Target, a jacalin-type lectin domain-containing protein from Oryza: MATTLAKVGPFGAGGTPVDIDHTLPPDHLKSIKIWYDEDGINGLKFSYLHAANKRKLTTTRVWGDDSGSSDEINIEDDDDYVNKLEGRTDGRTKIKSLRITTKNNNNPDWLGDKTKEGDYFSVPVEDGQIVAFFGRTNQYINALGVYILGTPYQQSTP

Starting minibinder: SREEVLKKSREVVDAFLKNPDDVKATTRLEMQFDEIYKLKDKELAQKALDAFEEAKERGYIDIEGDLDIKELREVVAQ

Predicted complex (target, then binder):
């Protein structure tokens, strides 16, 4: 069965690129840890299962900085997944705020700068799931994008 | 607090060692390493490294995140 991986973003600017190892394609996010303070998003770490071996896990290093408060989003049920990323960016130095929505938690709290400062962005996924991230970092998270795994299509077989 | 992080970290490592085939336990272990090395607790860091090696031996994790393992080894070496 063929599947597709779409790359959306990044939202924001600055820093230098940070990305996953593409020889290890993601299939399912298992955990996301976000460091933040009142000024915005400081760091990101996440863990995902591989398409080729759905028991094998990759966990990234901390992207950005592991300072401030932290929250952890755990995707523990087999039928849970991330289906929406929202955020605000100042467009040059820092992601100001993030909200990561899952099937099982469709109204999560915003993380980071609660003043609604910055330009809003949204990546809702109707037929598929968010399975990994990429972005840009210097000291903190300058920009963030997502990888989306689409819903597999079925082929008629002879 | 340090005390709460220490308690959680011990629970995460112990849970993996009791049930190393559980993908949830593997995930929680890898996601906790950054907190574990910051504690600078030599015995806990060694236990976390032992758990990492067990997970790697079983083929459940790759070497992505080698910085965390470097930090854990640094704690043990002191």

Nothing here was measured: every structure and outcome is a computed prediction.

## Trial 1: R28K+E30M+Y60K

Binder R28 forms a salt bridge with target E76, E30 hydrogen-bonds to target K45 and T59, and Y60 lies against target R55 while pairing backbones with L57. R28K+E30M+Y60K likely binds neither tighter nor looser than the starting design, which remains the incumbent. The salt bridge and both backbone bonds at the edited positions survive. The hydrogen bond to T59 and several contacts with R55 disappear, suggesting they are dispensable in this combination.

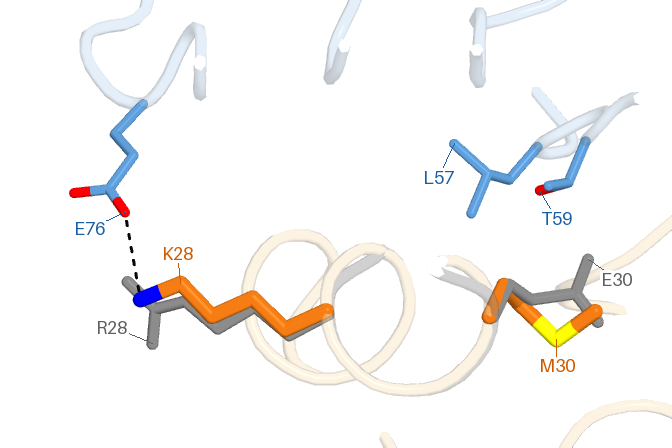
E30M and R28K with target L57, T59 and E76; old side chains are gray, new ones orange and target residues blue. Dashes in these pictures mark polar contacts in a single prediction; only those that persist from model to model count as bonds in the text.

## Trial 2: E64D

Binder E64 rests on target T58, close to the like charge of target D21. The variant's predicted affinity comes out even with the incumbent's, and the edit is dropped. The shorter aspartate only grazes target T58, T59 and T60, so the original packing probably contributes little.

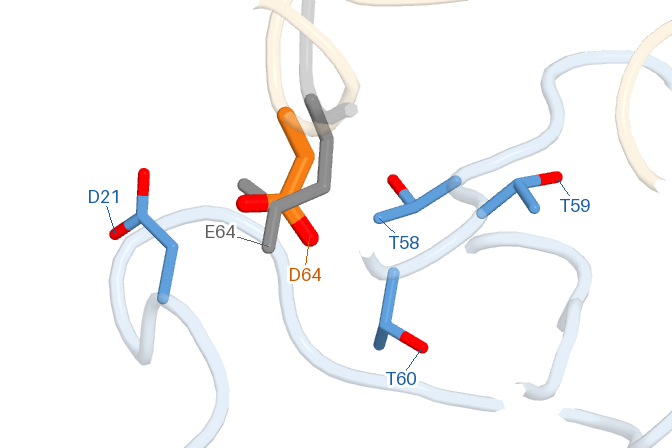
E64D with target D21, T58, T59 and T60.

## Trial 3: M31R

Binder M31, in helix 2, nestles against target strand residues S31, I32, K33, K45, F46 and S47. Taken on its own, M31R appears to strongly disfavor binding in the prediction, and is discarded. No reliable bound arrangement emerges. A bulky cation is probably a poor fit for a snug site flanked by two lysines.

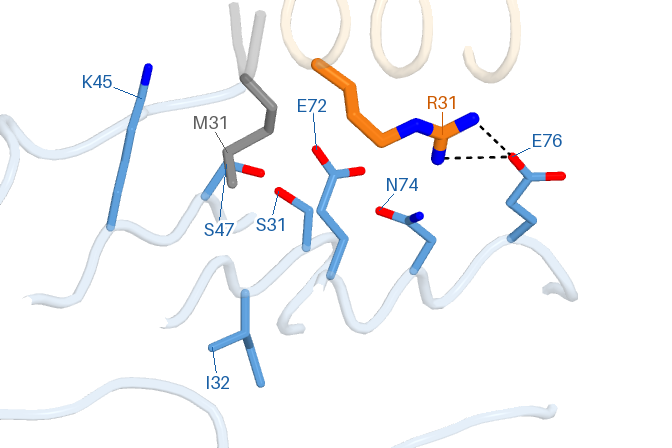
M31R with target S31, I32, K45, S47, E72, N74 and E76.

## Trial 4: E35D

Binder E35 pairs its charge with target K33. E35D yields predicted binding equivalent to the incumbent's and is not kept. Aspartate preserves the salt bridge, presumably because the flexible lysine can reach either acid.

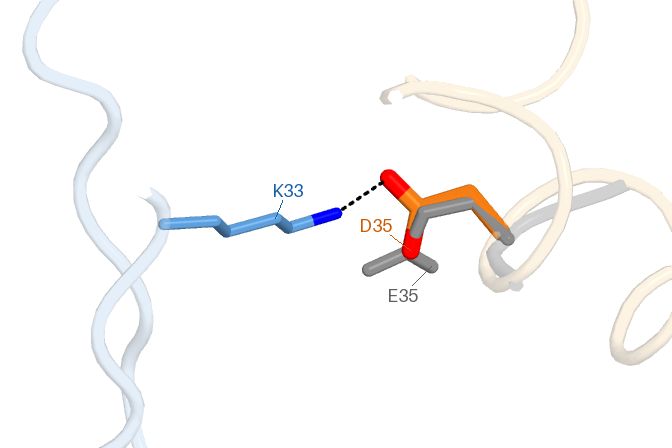
E35D with target K33.

## Trial 5: M31K+D34L+Y60K

Binder M31 sits on the target's strands, D34 bridges to target K33 and K45 and touches W35, and Y60 meets target R55 and L57. Predicted binding with M31K+D34L+Y60K worsens sharply, so the incumbent stays. The binder's placement becomes uncertain. Adding a cation and removing an acid beside the same lysines could both hurt, though their effects cannot be separated.

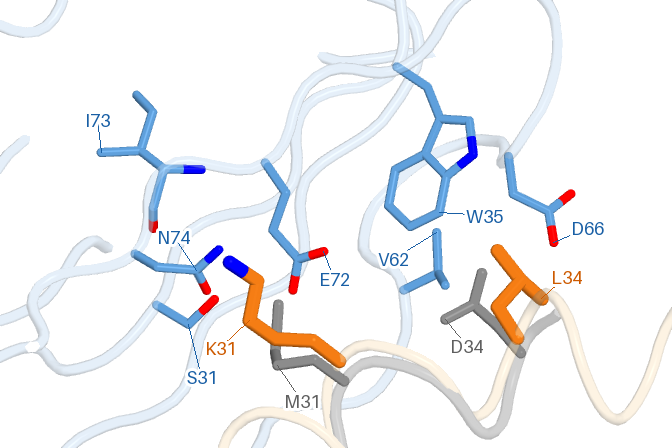
M31K and D34L, overlaid on the earlier design's pose, with target S31, W35, V62, D66 and E72.

## Trial 6: D22A

Binder D22, in the loop before helix 2, only brushes target R55. D22A likely makes a much looser binder and is set aside. Alanine has no lasting target contact, and binder P20, D21 and T26 lose their hydrogen bonds to R55. Two of those also vanished in trial 1 without cost, so contacts explain this poorly. Aspartate may help shape the start of the helix.

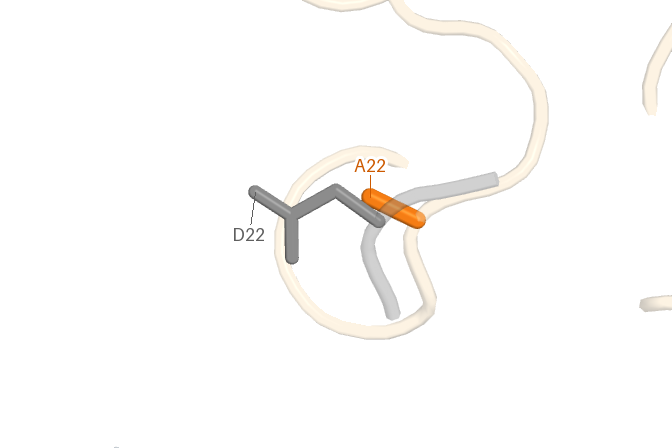
D22A, with no target residue near enough to draw.

## Trial 7: Y37R

Binder Y37 makes marginal contact with target D66. The computed affinity of the Y37R variant comes out level, leaving the incumbent in place. Arginine gains a salt bridge to D66, but binder K38 already pairs with that acid, and a second partner may add little.

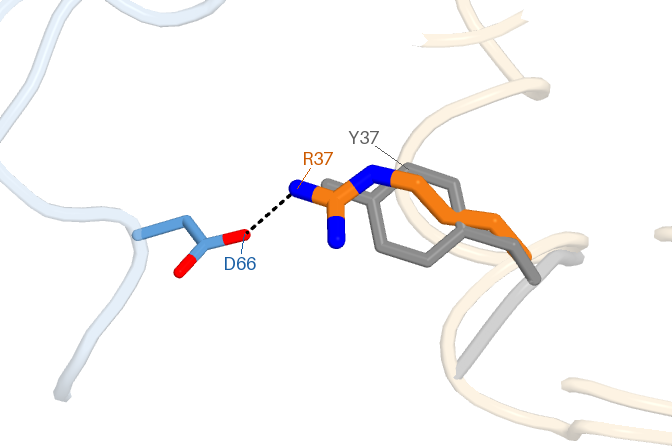
Y37R with target D66.

## Trial 8: M31L

Binder M31 spans the target strands carrying K33 and K45. By itself, M31L is predicted to disfavor binding heavily, and methionine stays. Leucine touches only target S31 and E72. Since arginine also fares badly, the site seems to need methionine's slender, flexible shape as well as its hydrophobicity.

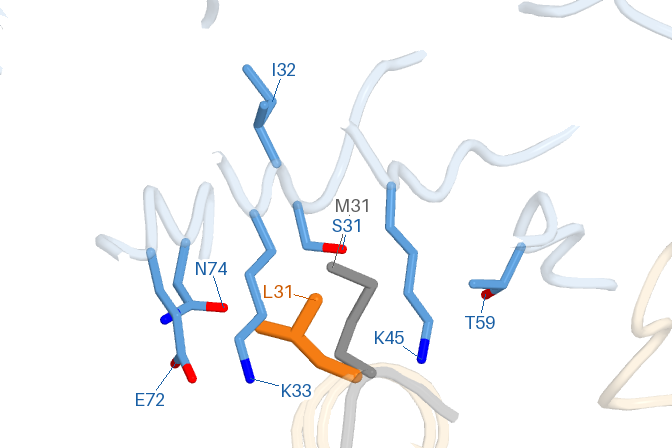
M31L with target S31, I32, K33, K45 and E72.

## Trial 9: V23I+E30V+E64M

Binder V23 leans on target R55, E30 contacts target K45 and T59, and E64 lies on target T58 near target D21. V23I+E30V+E64M yields a tighter predicted binder and becomes the incumbent. I23 still meets R55, V30 keeps the backbone bond to K45 and the packing on T59, and M64 skims T59. Binder D68 switches from target K45 to R61, binder E71 also pairs with R61, and binder D34 loses target K33. Removing the repulsion with D21 may help, but no single edit can be credited.

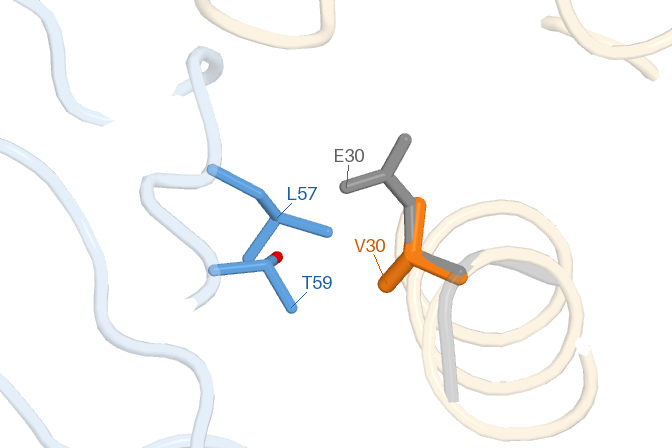
E30V with target L57 and T59.

## Trial 10: D34E+K38E+D62F

Binder D34 pairs with target K45, K38 pairs with target D66, and D62 contacts target K56, L57 and T58. Modelled binding with D34E+K38E+D62F deteriorates greatly, and none is kept. No dependable pose is found. Reversing the charge facing D66 and crowding the loop with phenylalanine are both plausible causes.

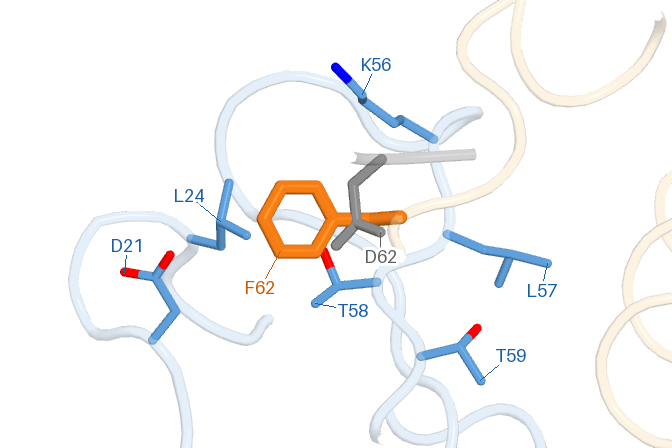
D62F, superimposed on the earlier design's pose, with target L24, K56, L57, T58 and T59.

## Trial 11: D62L

Binder loop residue D62 lies against target K56, hydrogen-bonds to T58 and pairs backbones with L57. D62L likely loosens binding substantially and is dropped. Leucine keeps the backbone pairing and packs against target L24 and K56, but loses the bond to T58. This stretch seems to prefer a small polar side chain, perhaps specifically an acid, to added hydrophobic contact.

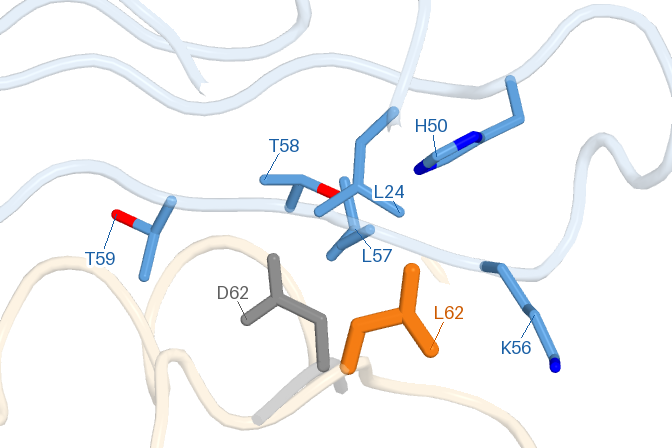
D62L with target L24, H50, K56, L57, T58 and T59.

## Trial 12: P20V+D21L+D62Q

Binder P20 and D21 make backbone hydrogen bonds to target R55, while D62 sits along target K56 to T58. The predicted affinity of P20V+D21L+D62Q comes out far behind, and the incumbent stands. The complex has no trustworthy pose. Two binder loops facing the same target segment change at once, so either could be responsible.

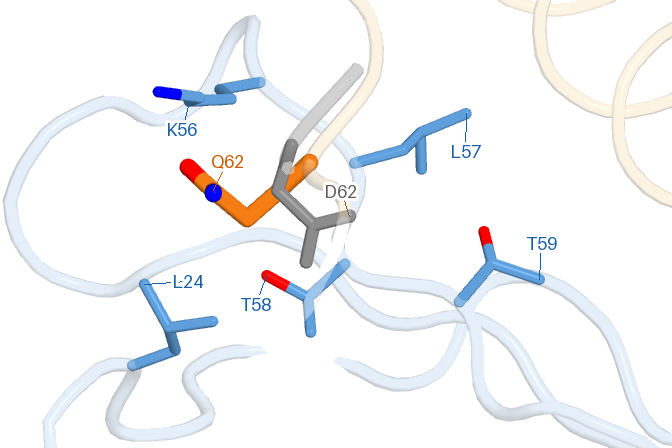
D62Q, placed on the earlier design's pose, with target L24, K56, L57, T58 and T59.

## Trial 13: K24H+R28H+D34Y

Binder K24 touches target E76, R28 forms a salt bridge with it, and D34 pairs with target K45. Taken together, K24H+R28H+D34Y appears strongly unfavorable to predicted binding and is discarded. The binder cannot be placed with confidence. Histidine is mostly neutral and tyrosine uncharged, so charge pairing is probably lost at two sites.

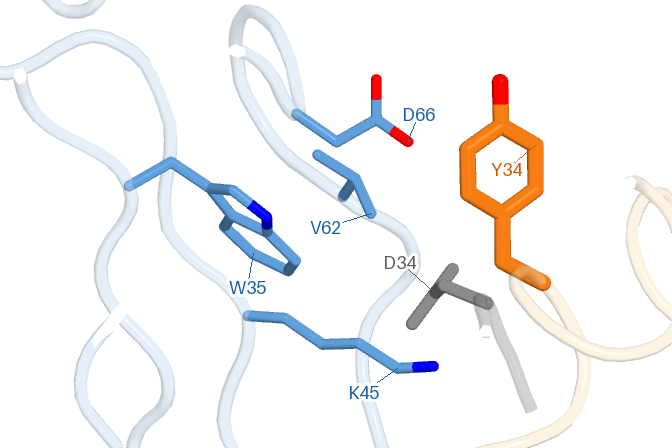
D34Y with target W35, K45, V62 and D66.

## Trial 14: D68Y

Binder D68, in helix 4, forms a salt bridge with target R61. D68Y yields a binder expected to be tighter, and it joins V23I+E30V+E64M in the incumbent. Tyrosine hydrogen-bonds to target K45, while binder D62 trades its bond to target T58 for one to the backbone of T59. The long side chain's reach to K45 may be worth more than the lost charge pair.

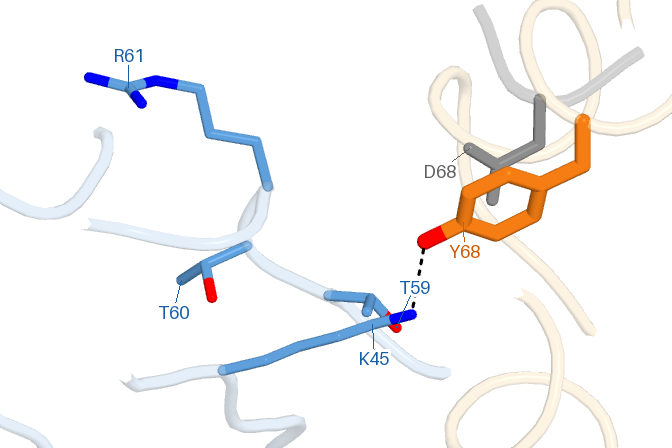
D68Y with target K45, T59, T60 and R61.

## Trial 15: R28L+E35S+D62S

Binder R28 pairs with target E76, E35 engages target K33 and W35, and D62 follows target L57 to T59. Computed binding with R28L+E35S+D62S falls steeply, so the edits are dropped. L28 merely grazes target N74 and S35 has no stable partner, although S62 bonds to target L57 and T58. The two lost salt bridges are a plausible cause, but D62S may contribute too.

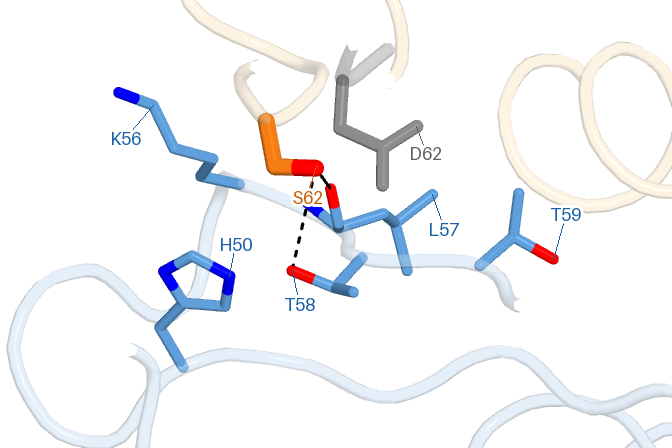
D62S with target H50, K56, L57, T58 and T59.

## Trial 16: L67E

Binder L67, in helix 4, has no persistent target contact. L67E likely makes the binder looser than the incumbent and is not kept. Glutamate just reaches target R61, and binder D62 bonds to target T58 again in place of T59. These small shifts explain little; leucine may support the binder's own packing.

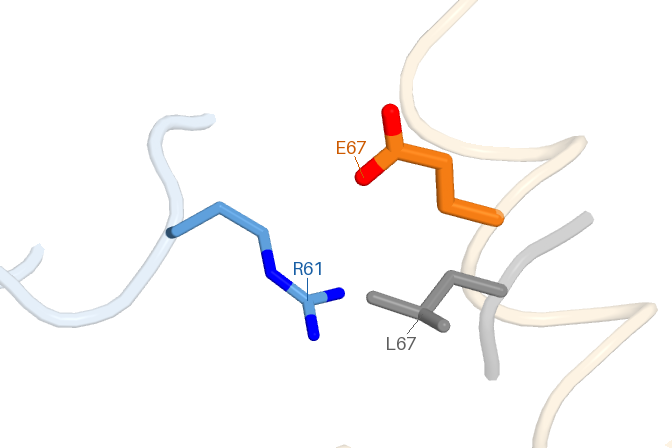
L67E with target R61.

## Trial 17: D34N

Binder D34 touches target W35 and pairs with K45, near the like charge of target D66. The variant's modelled affinity comes out well behind, and aspartate stays. Asparagine still hydrogen-bonds to K45 but loses the salt bridge and the W35 contact. Because the two residues are similar in size, the negative charge probably matters, even with D66 nearby.

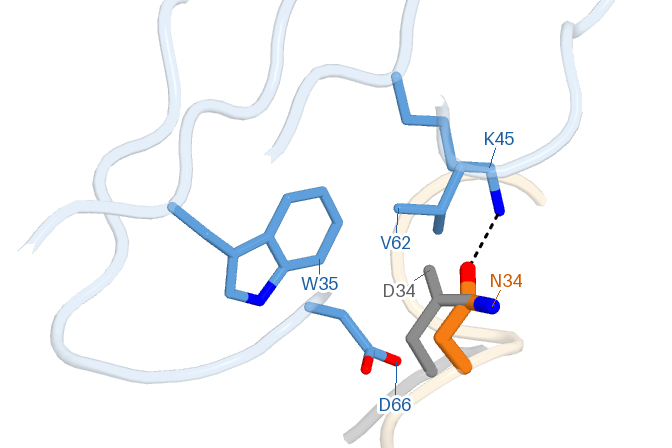
D34N with target W35, K45, V62 and D66.

## Trial 18: R28K+D34N+E43D

Binder R28 pairs with target E76 and D34 with target K45, while E43, in helix 3, has no regular target partner. As a set, R28K+D34N+E43D is predicted to disfavor binding strongly, and the incumbent is retained. K28 keeps its salt bridge, D43 remains off the interface, and N34 hydrogen-bonds to K45 and touches target V62. Trial 17 suggests that D34N is enough to account for the loss.

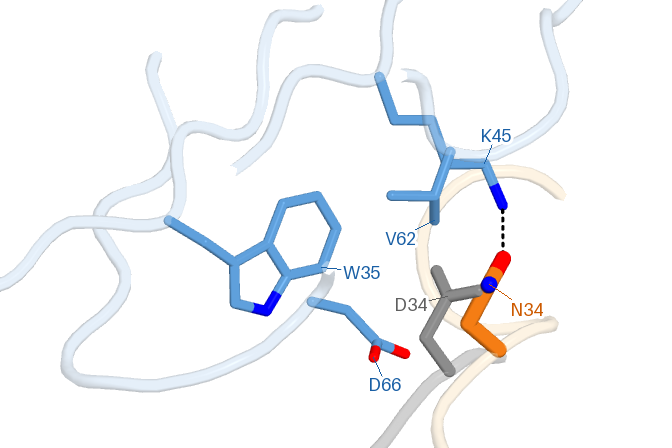
D34N with target W35, K45, V62 and D66.

## Overall best design

The best design carries V23I+E30V+E64M+D68Y. It has a confidently modelled interface and is predicted to bind more tightly than the start.

Final sequence: SREEVLKKSREVVDAFLKNPDDIKATTRLVMQFDEIYKLKDKELAQKALDAFEEAKERGYIDIMGDLYIKELREVVAQ

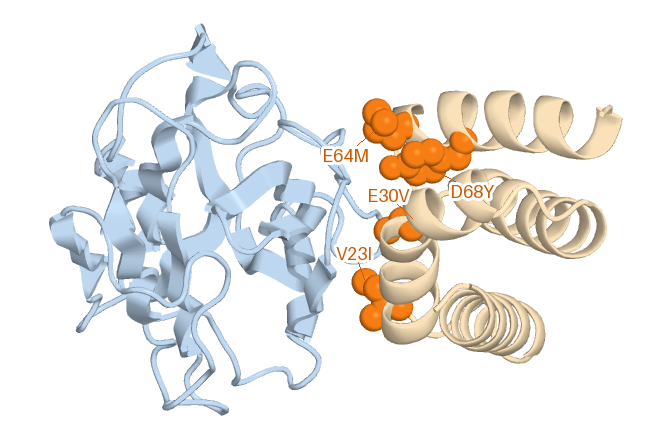
The final complex, with the target pale blue, the binder pale orange and side chains that differ from the start as orange spheres.

## What this target wants

The predictions favor a helix that lays methionine 31 on the target strands around K33 and K45, with aspartate 34 paired to K45. A binder loop pairs backbones with target L57 and does best with aspartate at 62. Tyrosine at 68 gives K45 another partner, and hydrophobic residues at 23, 30 and 64 are favored as a group.

Around this core, the favored designs keep complementary charges: an acid of either length at 35 for target K33, and cations at 28 for target E76 and at 38 for target D66. These charges were removed only alongside other edits, so their individual value is less certain.

The predictions argue against branched or positive residues at 31, a neutral residue at 34 and hydrophobic bulk at 62. They also favor keeping binder D22 and L67, although neither makes much contact with the target.